Engineer: The target is an ImmA/IrrE family metallo-endopeptidase from Acetobacteraceae, possibly just one domain of it.

Target sequence: MDQMSRTQDLTFAPDRPVLVKPLRASREAVEAAADALGARLGFAPGEKLEEAVARLGGRIHRGGPNLWFRNQRLSFLADAPDRFELHLLGIATPARARLDLAHELGHFVLHDLALRREHGEGIRTAAPSMVSPHDAEGQRADLEAFWFAHQILMPAAAFREAWADGARDISAEDRLHRMATRFGVPMRSAEVRAEFLGLETSQQAA

Starting minibinder, 76 residues: NKDEELKKLFKKAKKKGIEKMEKKKKITMEEFWELIEESLSDVLKKPGSSRGMQIYDDLLDDFIKELKKVFFKINK

The two are predicted to dock like this:
Amino acid sequence: MDQMSRTQDLTFAPDRPVLVKPLRASREAVEAAADALGARLGFAPGEKLEEAVARLGGRIHRGGPNLWFRNQRLSFLADAPDRFELHLLGIATPARARLDLAHELGHFVLHDLALRREHGEGIRTAAPSMVSPHDAEGQRADLEAFWFAHQILMPAAAFREAWADGARDISAEDRLHRMATRFGVPMRSAEVRAEFLGLETSQQAA
Amino acid sequence: NKDEELKKLFKKAKKKGIEKMEKKKKITMEEFWELIEESLSDVLKKPGSSRGMQIYDDLLDDFIKELKKVFFKINK
């Protein structure tokens, strides 16, 4: 007996979740939603995200137990507008976990809300942890969550200010290391953000 | 140096994980995630420094991306 705490499979649950689908909003609209959430929560870049998630009714699971639906691992499940779960990889560093948390929070803010407006508040909603490259709808929903995560963790104005905040020239690598540390994100995420904001081409120090 | 040793460990784990998937011809999503964790069992000890952890993050991301490509290729 007793594997109850290890995994669950929701495929045959009587109240099966509805999988997220894209909002199809512009990047600017998604970024505005991220800014609005940050302001509502009083969230400063670099701060821990766990308290914000808890205030919204979320719980965080690291490394298991896993949730399954139709042969997909779920990274997000919301039973109600104020009760949801985020499921992170146990092998993630703190920076990777913050990025993943922000990504799944994007599904909560963008996609859960939209589905409940469409189908009623009584539904369950979910997002898979991995989306097939052939699933164009799922890929777009993940792109929207990516936009949300980058904006809430690395708001453009704060990132530009921190990027410029250096009296002495340092290497591009050291600068990205500093940015990744300051915002609590993987270095590749800071690099992608700098590139998106047009900052990657800074001159070499003399 | 420690950075090059970490890169070698991830390269070895990636090769082993891909070989296991290709031998099976078709795996479930549950088997895939179990394989991810098993393949990284020797590299799950995270570096102690900030720079080391950042390198770890990049290598982990690459590892998962590559194995995902194989997963969807064999299960198409």

Where does the binder sit?

Analyst: Its second and third helices and the loop between them face target loops around Trp68, Ile91 and Met130, and target helices bearing Arg96, Asp174 and Arg188. All structures here come from a model, and the effects on binding are predicted from them, not measured.

Engineer: The first trial is E30K, in helix 2. What happens?

Analyst: The design is predicted to bind more tightly and becomes the baseline, the best so far. The edit reverses a charge, but lysine rests against the target's Trp68 just as glutamate does, so the contacts don't explain the gain.

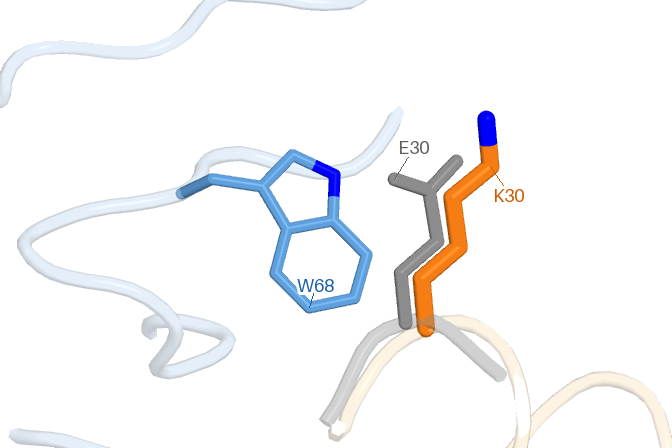
E30K beside the target's Trp68, with the old side chain gray, the new one orange and target residues blue. Each close-up shows one of several predicted models, with close polar atoms joined by dashes; the text goes by what most predictions agree on, which may be fewer bonds.

Engineer: What about F32W in helix 2 together with F72E in helix 3?

Analyst: The pair is computed to be unfavorable. Trp32 keeps phenylalanine's contact with the target's Met130. The binder's Phe72 lies across target residues Met130, Val131, Ser132 and Pro133, whereas glutamate reaches only Pro133. That lost coverage could matter, but this trial cannot separate the edits.

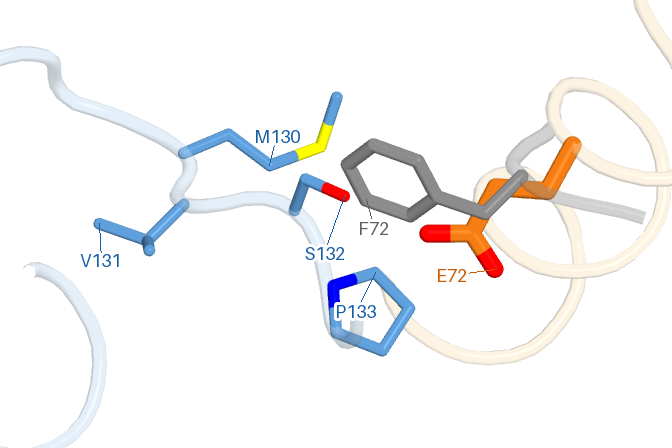
F72E with the target's Met130, Val131, Ser132 and Pro133.

Engineer: And R51L, in helix 3?

Analyst: That design is far less likely to bind, by the model. The binder's Arg51 forms a salt bridge with the target's Asp174 and leans on its His177. Leucine, shorter and uncharged, finds no lasting partner, which suggests the spot needs reach and positive charge.

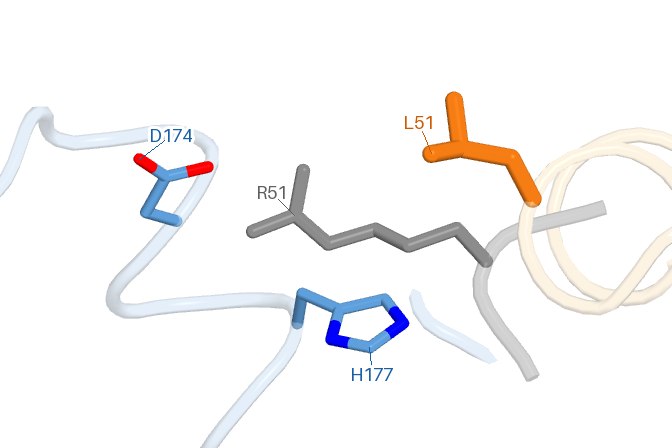
R51L with the target's Asp174 and His177.

Engineer: How does I36M, in helix 2, fare?

Analyst: It is predicted to be beneficial and joins E30K in the baseline. Isoleucine grazes the target's Ile91, while methionine grazes its Leu89. Elsewhere, the binder's Lys30 gains a salt bridge to target Asp9, and its Leu44 meets Ile91. The flexible methionine may help indirectly, by letting the binder settle differently.

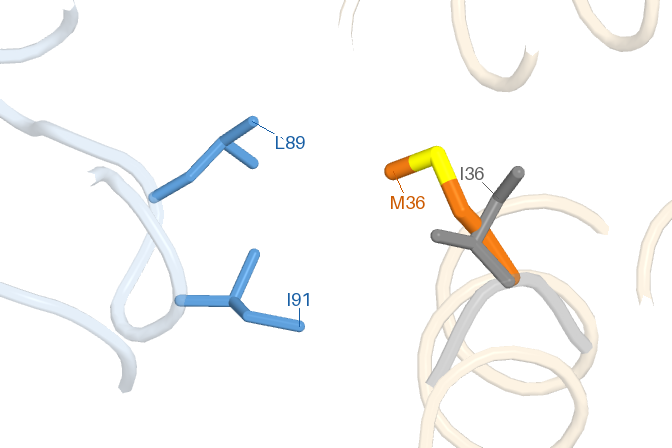
I36M near the target's Leu89 and Ile91.

Engineer: Suppose L44Y in the loop comes with I64L in helix 3.

Analyst: Together they are predicted to be neutral, so the baseline stays. The bulkier Tyr44 makes less contact with the target's Ile91 than leucine does. Leu64, like isoleucine, only brushes target residues Leu89 and Arg96. Both edits may be harmless, or their effects may cancel.

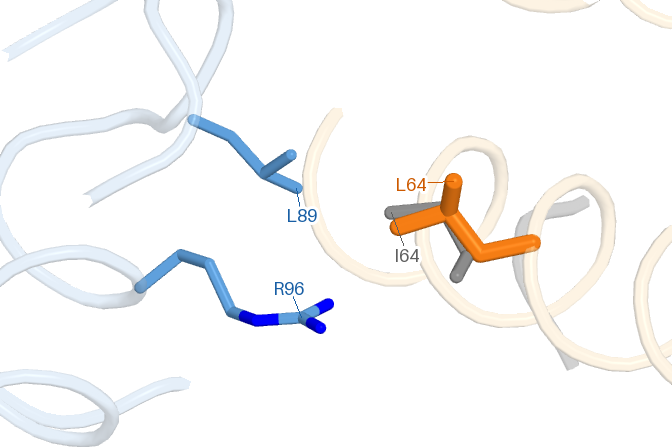
I64L near the target's Leu89 and Arg96.

Engineer: What does F72R do?

Analyst: The design is predicted to bind much more weakly. Arginine keeps the target's Pro133 but gives up Met130, Val131 and Ser132, and the binder's Trp33 also loses Met130. A flexible, charged chain seems a poor substitute for a flat ring on this largely nonpolar stretch.

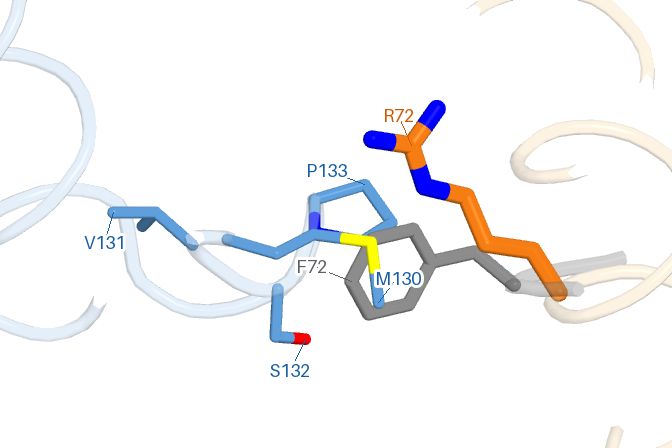
F72R with the target's loop from Met130 to Pro133.

Engineer: And R51T?

Analyst: It is computed to be strongly unfavorable. Threonine loses the target's Asp174 and His177 and sits against its Thr93 instead, while the binder's Leu40 and Lys46 lose their contacts with target Ile91. Neither a nonpolar nor a small polar replacement makes arginine's salt bridge, the likely reason both cost so much.

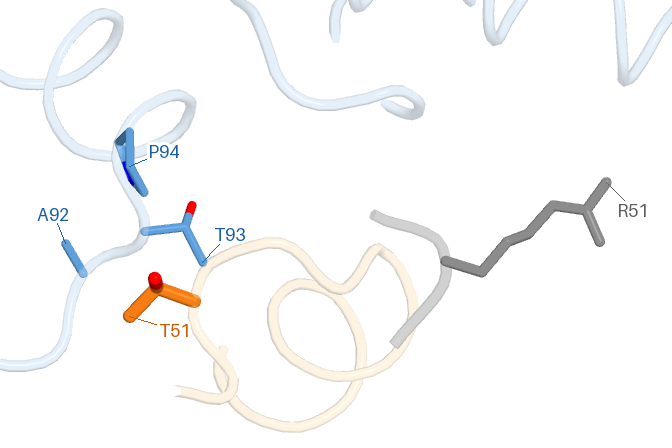
R51T with the target's Ala92, Thr93 and Pro94, the old binder overlaid on the new pose.

Engineer: What comes of S50N, in helix 3?

Analyst: Predicted binding is about the same, and the edit is not kept. Serine hardly reaches the target's Thr181, whereas the longer asparagine hydrogen-bonds to it. A new hydrogen bond need not bring a gain, perhaps because it replaces bonds to water.

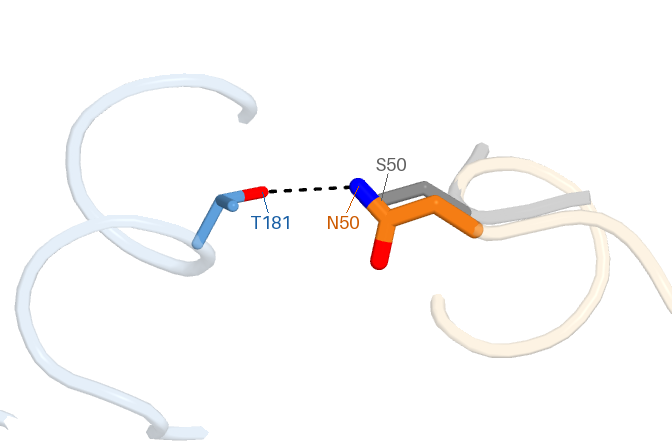
S50N beside the target's Thr181.

Engineer: How about M53D, in the same helix?

Analyst: The design is less likely to bind, by the model. Aspartate still touches the target's Thr93, as methionine does, but the binder's Leu44 loses target Ile91, and its Lys46 loses both Thr93 and a hydrogen bond to Ile91's backbone. A short, charged side chain here may unsettle the neighboring binder loop.

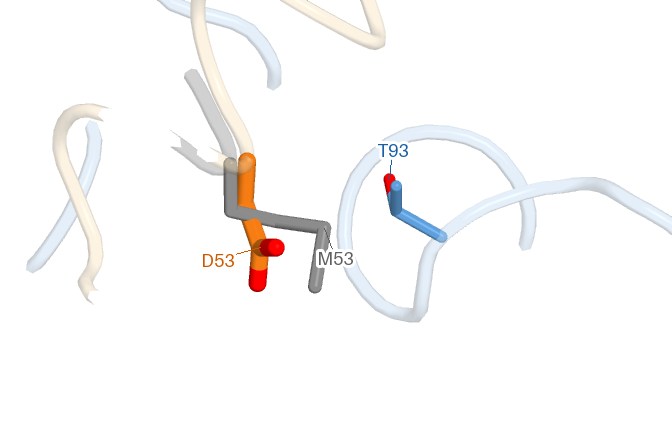
M53D beside the target's Thr93.

Engineer: What is the effect of W33S, in helix 2?

Analyst: It is predicted to be deleterious. The binder's tryptophan spans target residues Trp68, Arg73, Leu89 and Met130, while serine only skims Trp68 and Arg73. The bridge from binder Lys30 to target Asp9 also goes. The large ring probably fills a space that serine leaves open.

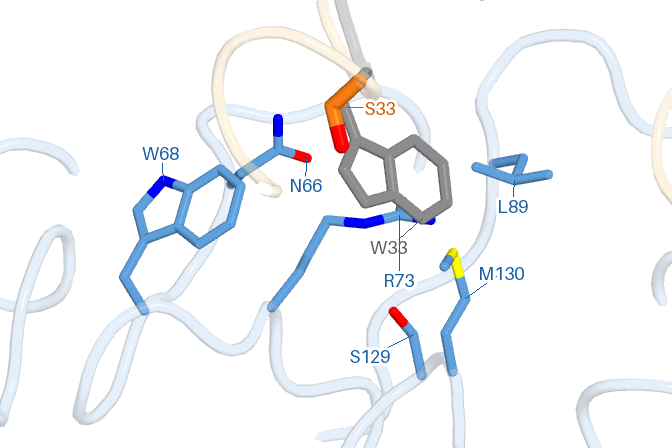
W33S with the target's Asn66, Trp68, Arg73, Leu89, Ser129 and Met130.

Engineer: And L40S, further along that helix?

Analyst: That edit is predicted to be neutral, leaving the baseline as it is. Leucine nestles against the target's Ile91, and serine largely gives that up. The contact appears dispensable, perhaps because other binder residues also cover Ile91.

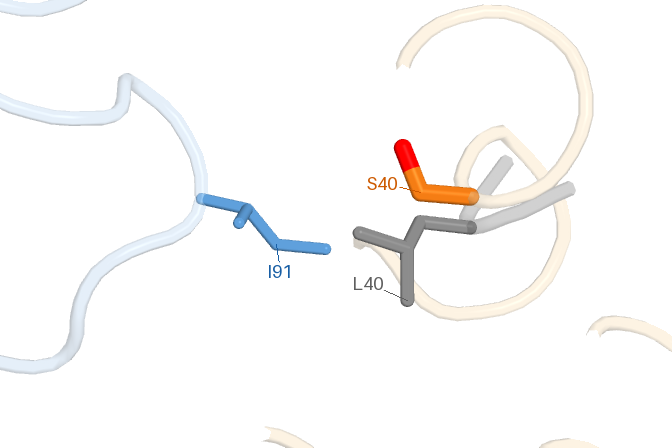
L40S beside the target's Ile91.

Engineer: Where does F72L leave the design?

Analyst: Far less likely to bind, by the model. Leucine is nonpolar, yet like glutamate and arginine it retains only the target's Pro133, losing Met130 through Ser132. Hydrophobicity alone seems insufficient, and the breadth of the aromatic ring is probably what counts.

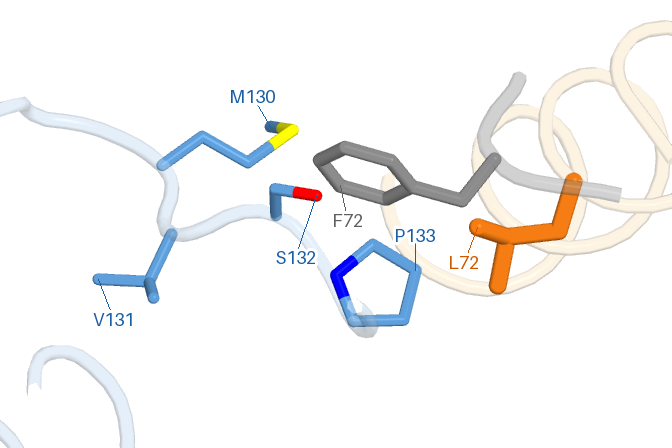
F72L with the target's Met130, Val131, Ser132 and Pro133.

Engineer: What if S50N is combined with I64E?

Analyst: The pair is computed to be favorable, and both edits enter the baseline. Asn50 again hydrogen-bonds to the target's Thr181. Where isoleucine only grazes the target's Leu89 and Arg96, Glu64 forms a salt bridge with Arg96, which the binder's Asp61 releases. Binder Tyr56 also gains contact with target Ile91. Since S50N alone is predicted to be neutral, adding the acid opposite Arg96 seems to make the difference, though I64E has no trial by itself.

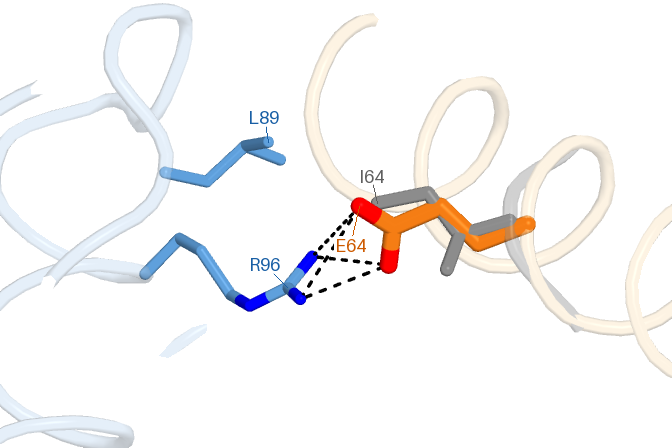
I64E with the target's Leu89 and Arg96.

Engineer: How does K45G, in the loop, turn out?

Analyst: The design is predicted to bind more weakly, so the edit is dropped. Neither lysine nor glycine holds a contact with the target. However, the binder's Leu44 and Tyr56 come away from target Ile91, and its Lys46 loses the hydrogen bond to that residue's backbone. Glycine's flexibility may loosen the loop.

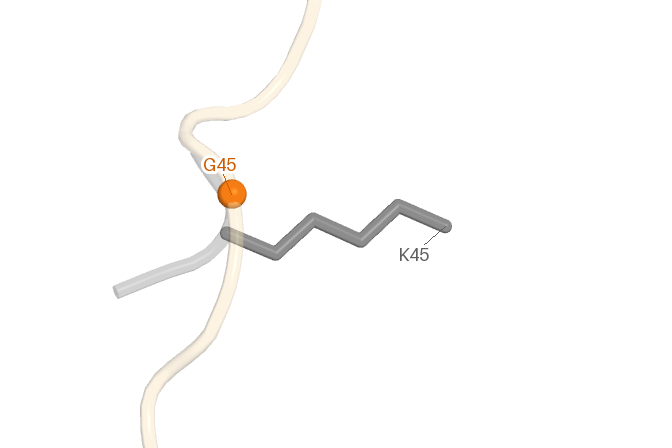
K45G, with no target residue close enough to be drawn.

Engineer: And K46N in the loop, along with F71Y in helix 3?

Analyst: The combination is predicted to be deleterious. The binder's Lys46 hydrogen-bonds to the backbone of target Ile91 and lies along Ile91 and Thr93, while the shorter asparagine keeps none of this. Tyr71 meets the target's Met130 as phenylalanine does. Binder Asn50 also loses its bond to target Thr181. The loop's lost hold is a plausible cause, but neither edit is isolated.

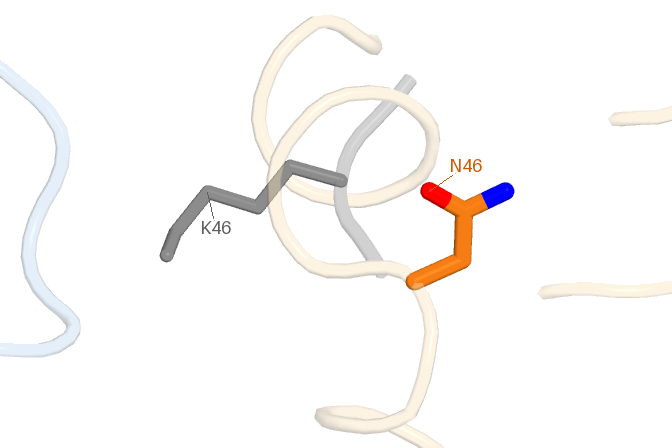
K46N, with the old binder overlaid on the new pose and no target residue near enough to be drawn.

Engineer: So which design is best overall?

Analyst: The one carrying E30K, I36M, S50N and I64E. It is predicted to bind much more tightly than the start, and the model is confident in its interface.

Final sequence: NKDEELKKLFKKAKKKGIEKMEKKKKITMKEFWELMEESLSDVLKKPGSNRGMQIYDDLLDDFEKELKKVFFKINK

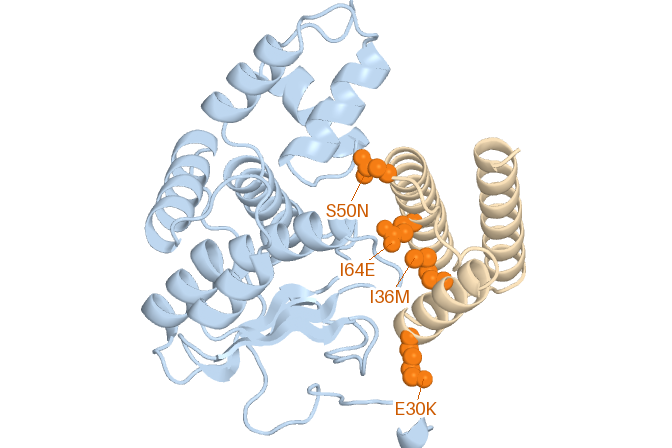
The final complex, with the target pale blue, the binder pale orange and side chains that differ from the start as orange spheres.

Engineer: What does this target want from a binder?

Analyst: The predictions favor broad aromatic side chains on its nonpolar loops: the binder's Phe72 across target Met130 to Pro133, and its Trp33 against target Trp68, Arg73 and Met130. They also favor complementary charges, above all the binder's Arg51 opposite target Asp174, and probably Glu64 opposite target Arg96. Lysine at binder position 30 and methionine at 36 are preferred for less clear reasons, while positions 40 and 50 tolerate the changes tried.

Around the target's Ile91 and Thr93, the predictions favor keeping the binder's loop in place, with Lys46 reaching the target backbone and Met53 beside Thr93. They argue against glycine at binder position 45, aspartate at 53 and shrinking Trp33, and most strongly against giving up the long positive side chain at 51 or the aromatic ring at 72.